A leucine on a loop of SsrA-binding protein from Mesoplasma florum, preceded by an aspartate and a proline, was the landmark of the site this antibody Fv covered. Polar residues lay in neighboring loops, and nearby strands offered a largely hydrophobic patch.

Target sequence: MGEHVIALNKKAKFNYEILETWEAGIELYGPEIKSIRNHEANIAEAFILIRKKEAFLINANIKKYDYANFVKGIDPLRTRKLLLHKKEINKILKRVMLEKLTIVPLRLYLKGNYAKLEIGLGRGKKIHDKRETIKKRDIERKEMRKYKY

Starting Fv: VH: DVQLQESGPSLVKPSQTLSLTCSVTGDSITSRAWSWIRKFPGNRLEYMGYVFNKDNKYYNPSLKSRISITRDTSKNQYYLDLNSVTTEDTATYYCANYSGDYWGQGTLVTVSA VL: DIVLTQSPATLSVTPGNSVSLSCRASQSVILLLHWYQQKSHESPRLLIKAASQRMSGIPSRFSGSGSGTDFTLSINSVETEDFGMYFCQQALESPRTFGGGTKLEIK

This is the structural model for those sequences.
Amino acid sequence: MGEHVIALNKKAKFNYEILETWEAGIELYGPEIKSIRNHEANIAEAFILIRKKEAFLINANIKKYDYANFVKGIDPLRTRKLLLHKKEINKILKRVMLEKLTIVPLRLYLKGNYAKLEIGLGRGKKIHDKRETIKKRDIERKEMRKYKY
Amino acid sequence: DVQLQESGPSLVKPSQTLSLTCSVTGDSITSRAWSWIRKFPGNRLEYMGYVFNKDNKYYNPSLKSRISITRDTSKNQYYLDLNSVTTEDTATYYCANYSGDYWGQGTLVTVSA
Amino acid sequence: DIVLTQSPATLSVTPGNSVSLSCRASQSVILLLHWYQQKSHESPRLLIKAASQRMSGIPSRFSGSGSGTDFTLSINSVETEDFGMYFCQQALESPRTFGGGTKLEIK
Repeated sequence: MGEHVIALNKKAKFNYEILETWEAGIELYGPEIKSIRNHEANIAEAFILIRKKEAFLINANIKKYDYANFVKGIDPLRTRKLLLHKKEINKILKRVMLEKLTIVPLRLYLKGNYAKLEIGLGRGKKIHDKRETIKKRDIERKEMRKYKY
Repeated sequence: DVQLQESGPSLVKPSQTLSLTCSVTGDSITSRAWSWIRKFPGNRLEYMGYVFNKDNKYYNPSLKSRISITRDTSKNQYYLDLNSVTTEDTATYYCANYSGDYWGQGTLVTVSA
Repeated sequence: DIVLTQSPATLSVTPGNSVSLSCRASQSVILLLHWYQQKSHESPRLLIKAASQRMSGIPSRFSGSGSGTDFTLSINSVETEDFGMYFCQQALESPRTFGGGTKLEIK
């Protein structure tokens, strides 16, 4: 069975250079996997926090798949625990601290019967891209003035 | 860039329904969850709820059966309906995206006979 | 509901000095505590998300710290445009809740 992509964080690669990735499991309530299979999930505003060597997925929207009389009041945007090996969490924390990187969710997908999240370590692009754009414009304007009649 | 603008009446009588519209520009209403928040006199803020789509919403239990948040994708708008209002519903009402990056300017709604 | 208690209620400061605002949660919110600024006649502005992550466009004099139940917003060298209300918000449990606010005013 191949991977079946359910949702993308489209802005992640616009904002970050992705340096390393991992596959995480997601701790779900039983009905949530059905919503994911139906593409009723969104990670566009999602982000990841790590505390006390546990990783959490924040602002991931998974529609409550509500057969009548099942769980009521579940918030589709509830915080969910990510399933990673402790060695992976330790590596991520070390790199975030030493290299000043950000951990970002990239894509939500199905791998067989399981929902998985690809997460990445990213280096911010916006400051670098802005400086390079400004420098290019300044150089071009100076050269144009120099040779203008 | 994303902009939100609230519109609706500034005065509502007790027992009536308060209805507000949030117009969104610079982003599709379908791309994220959208919230209503209100600020009471005395600077107390209350999160009212959000809508992502018809089947994907959350309402503050304190508002329970009185609140409805809906959207219209063709107009790129979402709405607040708050039933059976009392003077205690007097507040400034804000629309915002769920993450809180973008807020409308707010609209004061007074509930008074 | 998770109750957030902000202290002090009012903080008077001379521009150029530094201040710290406190937010205490009735139970752990992990790191899911956000800080908003609201000036007179304006909508709230998100300053810090998730305890310490400063939003784009927010001056570096603003910083957040803490975890669990105790959180702090620090403003290093307060400027005149910083006066106004500051609210914390927890986003761990639904419904999200806000603190009662701290008013930052000129001394």

All structures and binding effects described here were predicted by computation, and none was measured. Numbering runs sequentially along each chain and follows no antibody scheme. Antibody residues are marked VH or VL, and unmarked residues belong to the target.

In the starting model, VH Tyr50 and VH Tyr98 both rested against that leucine, Leu77, while VH Tyr50 and VL Ser94 hydrogen-bonded to Asp75. CDR-H1 and CDR-H3 met Glu45, CDR-H2 covered Asn61 and Lys63, and VL lay over the strands around Phe47 and Leu49. Each variant was built on the best design so far, called the baseline, and compared with it.

Replacing VH alanine 33 with serine, in CDR-H1, was computed to be favorable. The alanine had only grazed Glu45 and Leu77, whereas the serine hydrogen-bonded to Glu45 through its own backbone. Nearby, VH Arg32 lost its salt bridge to Glu45, and the negative charge of VH Asp101 no longer sat close to that glutamate. Because the new bond came from the main chain, the benefit may have reflected a better seating of the loop more than any work done by the hydroxyl. The serine entered the baseline.

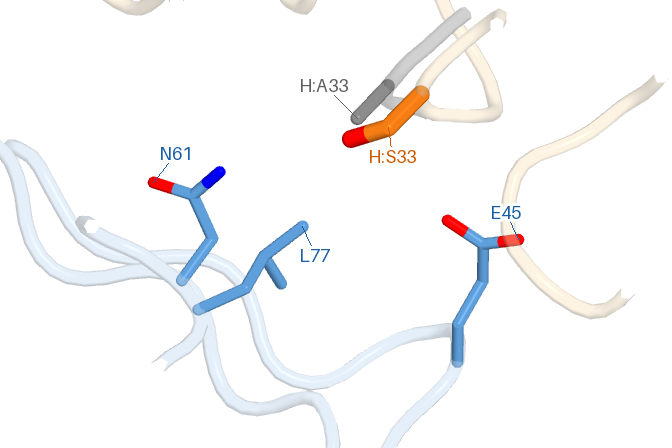
VH alanine 33 to serine, with the old side chain in gray, the new one in orange, and target Glu45, Asn61 and Leu77 in blue. Each close-up shows one of several predicted models, with close polar atoms joined by dashes; the text counts only contacts that most of the models share.

VH tyrosine 50 to aspartate, in CDR-H2, was computed to be strongly unfavorable. The tyrosine had hydrogen-bonded to Asp75 and to the backbone of Leu77 while lying against that leucine. The variant could not be placed reliably on the target, so its contacts were unknown. Plausibly, aspartate was too short to do the ring's job and brought a negative charge toward Asp75.

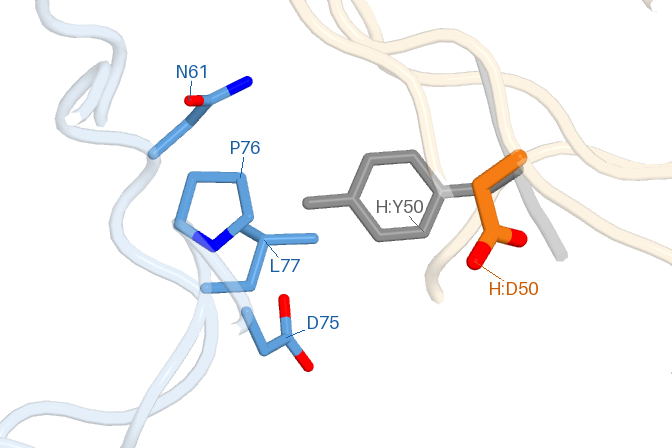
VH tyrosine 50 to aspartate, with target Asn61, Asp75, Pro76 and Leu77.

In the same loop, VH asparagine 56 to histidine was computed to be unfavorable by a wide margin. The asparagine had made a hydrogen bond to Asn61 and touched Pro76. The histidine instead lay against Glu40, Asn61, Ile62 and Lys63 and bonded to the Lys63 backbone. Its broader footprint apparently did not make up for the loss of a small, well-placed amide.

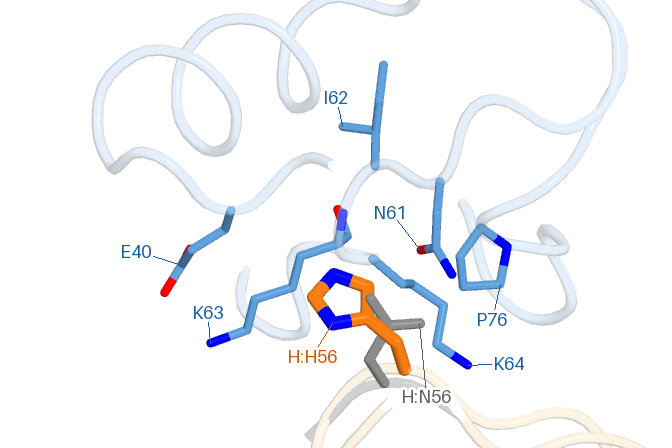
VH asparagine 56 to histidine, among target Glu40, Asn61, Ile62, Lys63 and Pro76.

A variant carrying VH tyrosine 50 to methionine was computed to be strongly unfavorable. Methionine kept contact with Leu77 and reached Asn61, but made neither the bond to Asp75 nor the bond to the Leu77 backbone. The antibody also shifted on the target. VH Phe52 left Asn42 and met Lys63, VH Asp55 lost its contact and salt bridge with Lys63, and VH Asn53 and VH Lys54 bonded to the backbones of Ala41 and Asn38, respectively. Together with the aspartate result, this suggested that the position needed both the bulk and the hydroxyl of tyrosine.

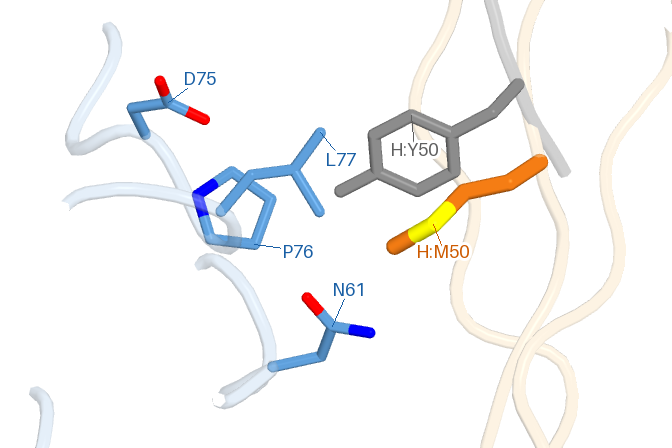
VH tyrosine 50 to methionine, beside target Asn61, Asp75, Pro76 and Leu77.

In CDR-L1, VL leucine 31 to glycine was computed to be favorable. The leucine had leaned on Leu49 and Arg51, which the glycine scarcely reached, and VL Ala50 lost its contact with Leu49 as well. These losses did not explain the gain, although removing the side chain may have eased crowding or freed the loop backbone. The glycine was carried forward alongside VH Ser33.

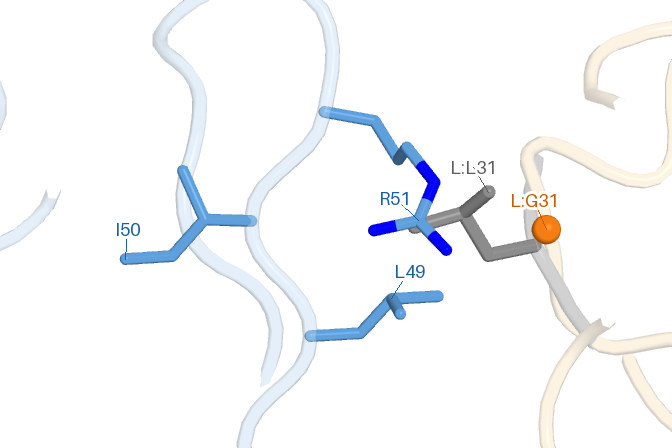
VL leucine 31 to glycine, facing target Leu49, Ile50 and Arg51.

Changing VH serine 33 to valine was computed to be highly unfavorable. The backbone hydrogen bond to Glu45 disappeared, and the valine settled against Leu77. Valine branches close to the main chain and may have pushed the loop out of position for that bond. Across alanine, serine and valine, a small polar residue seemed the best fit, even with a hydrophobic neighbor in reach.

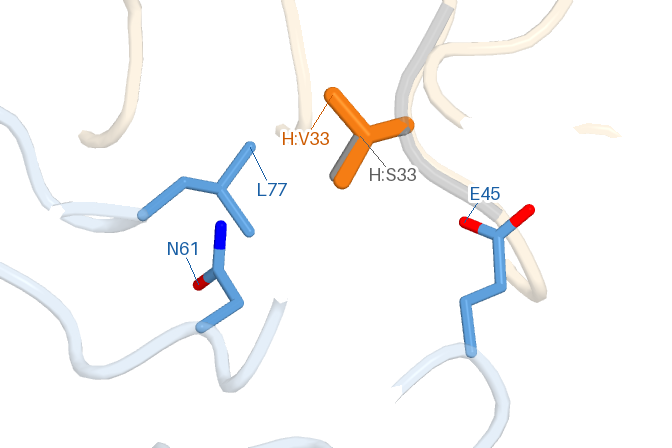
VH serine 33 to valine, with target Glu45, Asn61 and Leu77.

VL serine 94 to asparagine, in CDR-L3, was computed to be unfavorable. The serine had both hydrogen-bonded to Asp75 and fitted closely against it. Asparagine kept the bond without the close fit, and VH Tyr58 also lost its contact with Asp75. The longer side chain probably held the aspartate farther off, so that preserving the hydrogen bond was not enough.

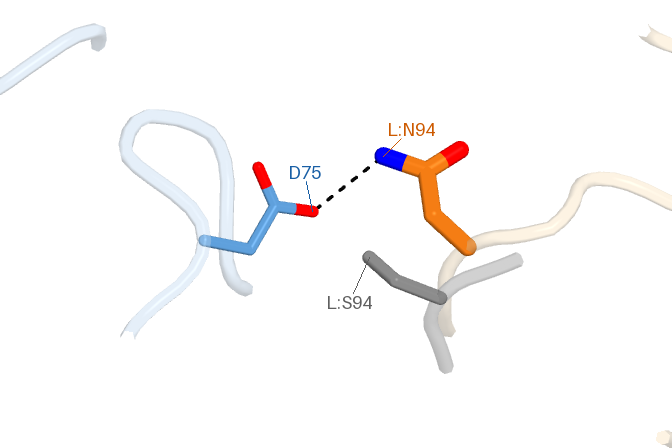
VL serine 94 to asparagine, next to target Asp75.

In CDR-L2, the replacement of VL alanine 50 with tryptophan was computed to be unfavorable. Alanine had touched only Phe47, while tryptophan covered Phe47, Leu49 and Ile58 and bonded to Arg51 through its own backbone. Elsewhere, VL Leu32 traded Phe47 for Thr79, and VH Ser99 lost a hydrogen bond to Glu45. The large indole appeared to win its contacts at the expense of other residues.

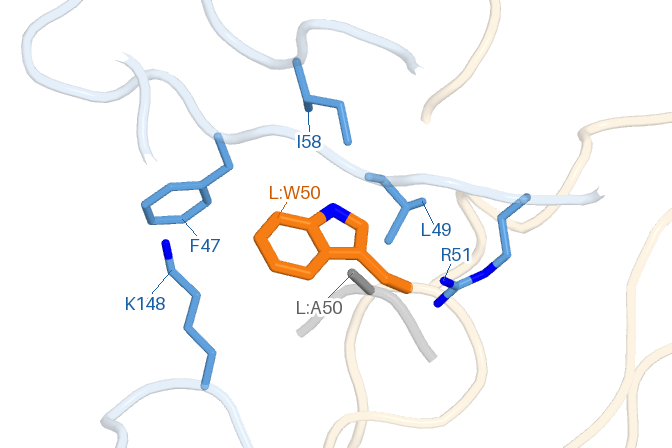
VL alanine 50 to tryptophan, with target Phe47, Leu49, Arg51 and Ile58.

At the same position, VL alanine 50 to isoleucine was computed to be unfavorable too. Isoleucine met Phe47 just as alanine had, and VL Leu32 gained contact with Thr79. The contacts gave no clear cause, but the two larger residues together suggested little room for bulk here. Alanine stayed in the baseline.

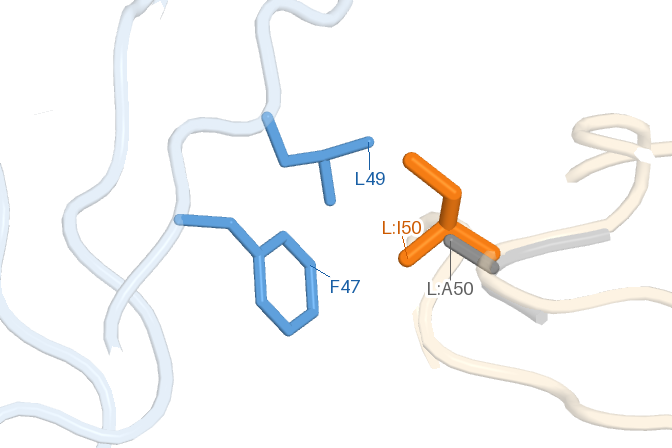
VL alanine 50 to isoleucine, beside target Phe47 and Leu49.

VH lysine 57 to asparagine, in CDR-H2, was computed to be favorable. The lysine had been marginally in touch with Lys64 and Pro76, and the asparagine only brushed Pro76. VH Asp55 lost its contact and salt bridge with Lys63, and VL Ala50 parted from Phe47. No new contact accounted for the result. One possibility was that removing a positive charge near Lys63 and Lys64 reduced repulsion. The asparagine joined the baseline.

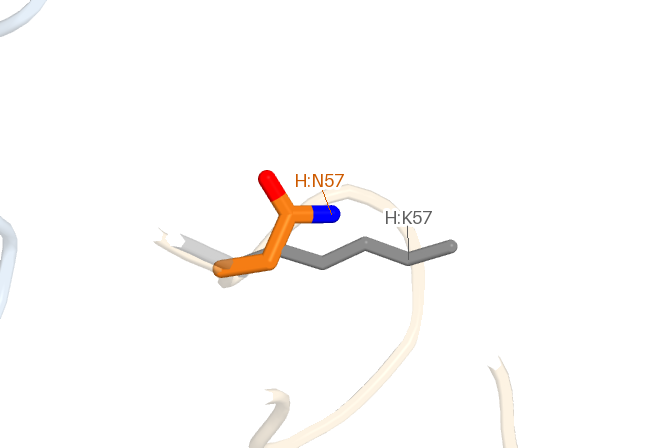
VH lysine 57 to asparagine, with no target residue near enough to be drawn.

Back in CDR-H1, VH arginine 32 to threonine was computed to be unfavorable. The arginine had rested on Glu45 with its charge close to that of Lys11. Threonine kept the Glu45 contact and removed the pairing of like charges, and the backbone of VH Asn57 gained a hydrogen bond to Lys64. However, VH Ser33 lost its backbone bond to Glu45, which may have outweighed both gains.

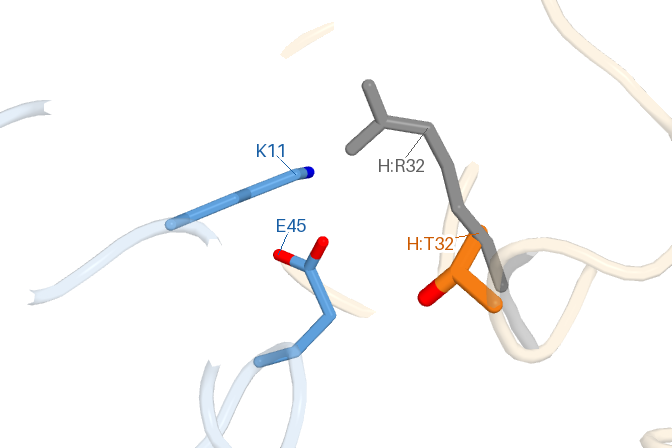
VH arginine 32 to threonine, with target Lys11 and Glu45.

The variant with VH serine 99 changed to histidine, in CDR-H3, was computed to be roughly neutral. In the baseline, the serine lay only at the fringe of Glu45 and Asn59. Histidine pressed against both, hydrogen-bonded to Asn59 and reached Phe47, while VL Leu32 lost its own contact with Phe47. The gains and the loss may have canceled, and the serine was retained.

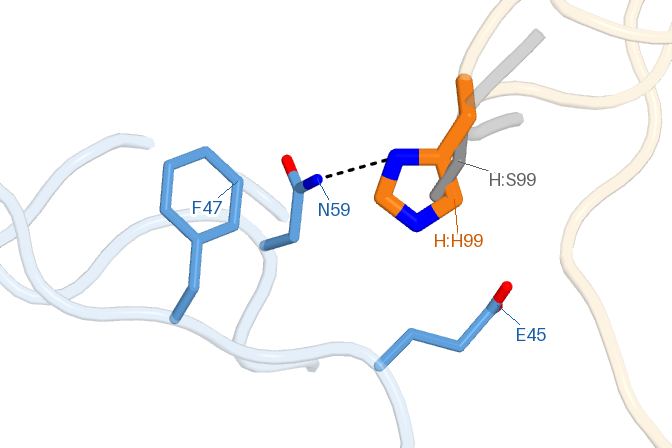
VH serine 99 to histidine, among target Glu45, Phe47 and Asn59.

VH phenylalanine 52 to asparagine, in CDR-H2, was computed to be strongly unfavorable. The phenyl ring had lain across Asn42 and Asn61. Asparagine exchanged that packing for a hydrogen bond to Asn61, and VL Leu32 picked up Thr79. Amide groups have flat faces that can sit against a ring, and such coverage was apparently worth more here than a polar partner.

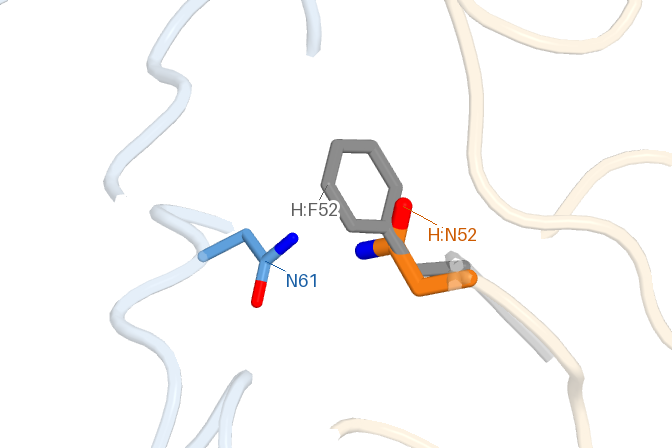
VH phenylalanine 52 to asparagine near target Asn61, with the old binder laid onto the new pose.

Replacing VH tyrosine 98 with arginine, in CDR-H3, was computed to be very unfavorable. The tyrosine had spanned Asn59 and Leu77. Arginine stayed on Leu77 and formed a salt bridge with Asp75, but left Asn59. Burying a charge means stripping water from it, and a bridge to an aspartate that already had partners probably could not repay both that cost and the loss of the ring.

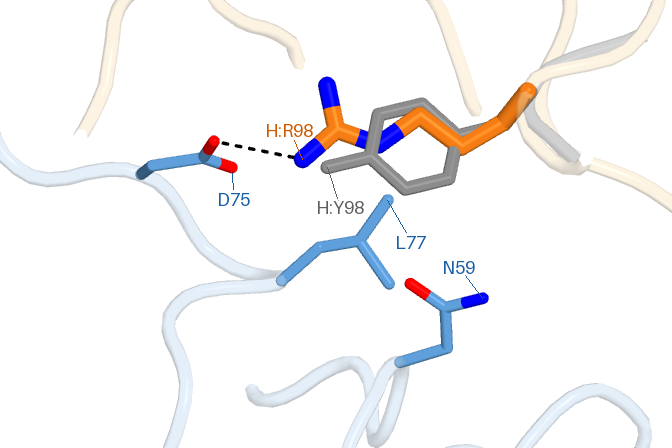
VH tyrosine 98 to arginine, with target Asn59, Asp75 and Leu77.

The best design overall combined VH alanine 33 to serine, VH lysine 57 to asparagine and VL leucine 31 to glycine. It was computed to be far more favorable than the starting Fv, and its interface was predicted with confidence.

Final Fv: VH: DVQLQESGPSLVKPSQTLSLTCSVTGDSITSRSWSWIRKFPGNRLEYMGYVFNKDNNYYNPSLKSRISITRDTSKNQYYLDLNSVTTEDTATYYCANYSGDYWGQGTLVTVSA VL: DIVLTQSPATLSVTPGNSVSLSCRASQSVIGLLHWYQQKSHESPRLLIKAASQRMSGIPSRFSGSGSGTDFTLSINSVETEDFGMYFCQQALESPRTFGGGTKLEIK

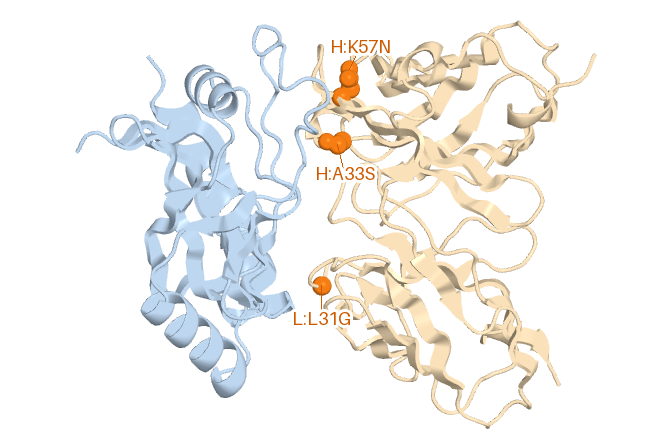
The whole final complex, with the target in pale blue, the binder in pale orange, and the side chains that differ from the start as orange spheres.

Against this target, the predictions favored aromatic side chains over the loops: VH Tyr50 to bond with Asp75 and the Leu77 backbone, VH Tyr98 across Asn59 and Leu77, and VH Phe52 on Asn42 and Asn61. Around these they favored compact hydrogen-bonding residues, namely VH Asn56 at Asn61, VL Ser94 at Asp75, and VH Ser33 presenting its backbone to Glu45 with VH Arg32 beside it. VL Ile30 and VL Leu32 gave the strands hydrophobic cover, though neither was varied.

The predictions also favored small residues at VL positions 31 and 50 and neutral asparagine over lysine at VH position 57, while VH position 99 accepted either serine or histidine. They argued against trading the aromatic rings for an isolated hydrogen bond or salt bridge, against enlarging VH Ser33, VH Asn56 or VL Ser94, and against adding bulk at VL position 50, even when the new side chain touched more of the target.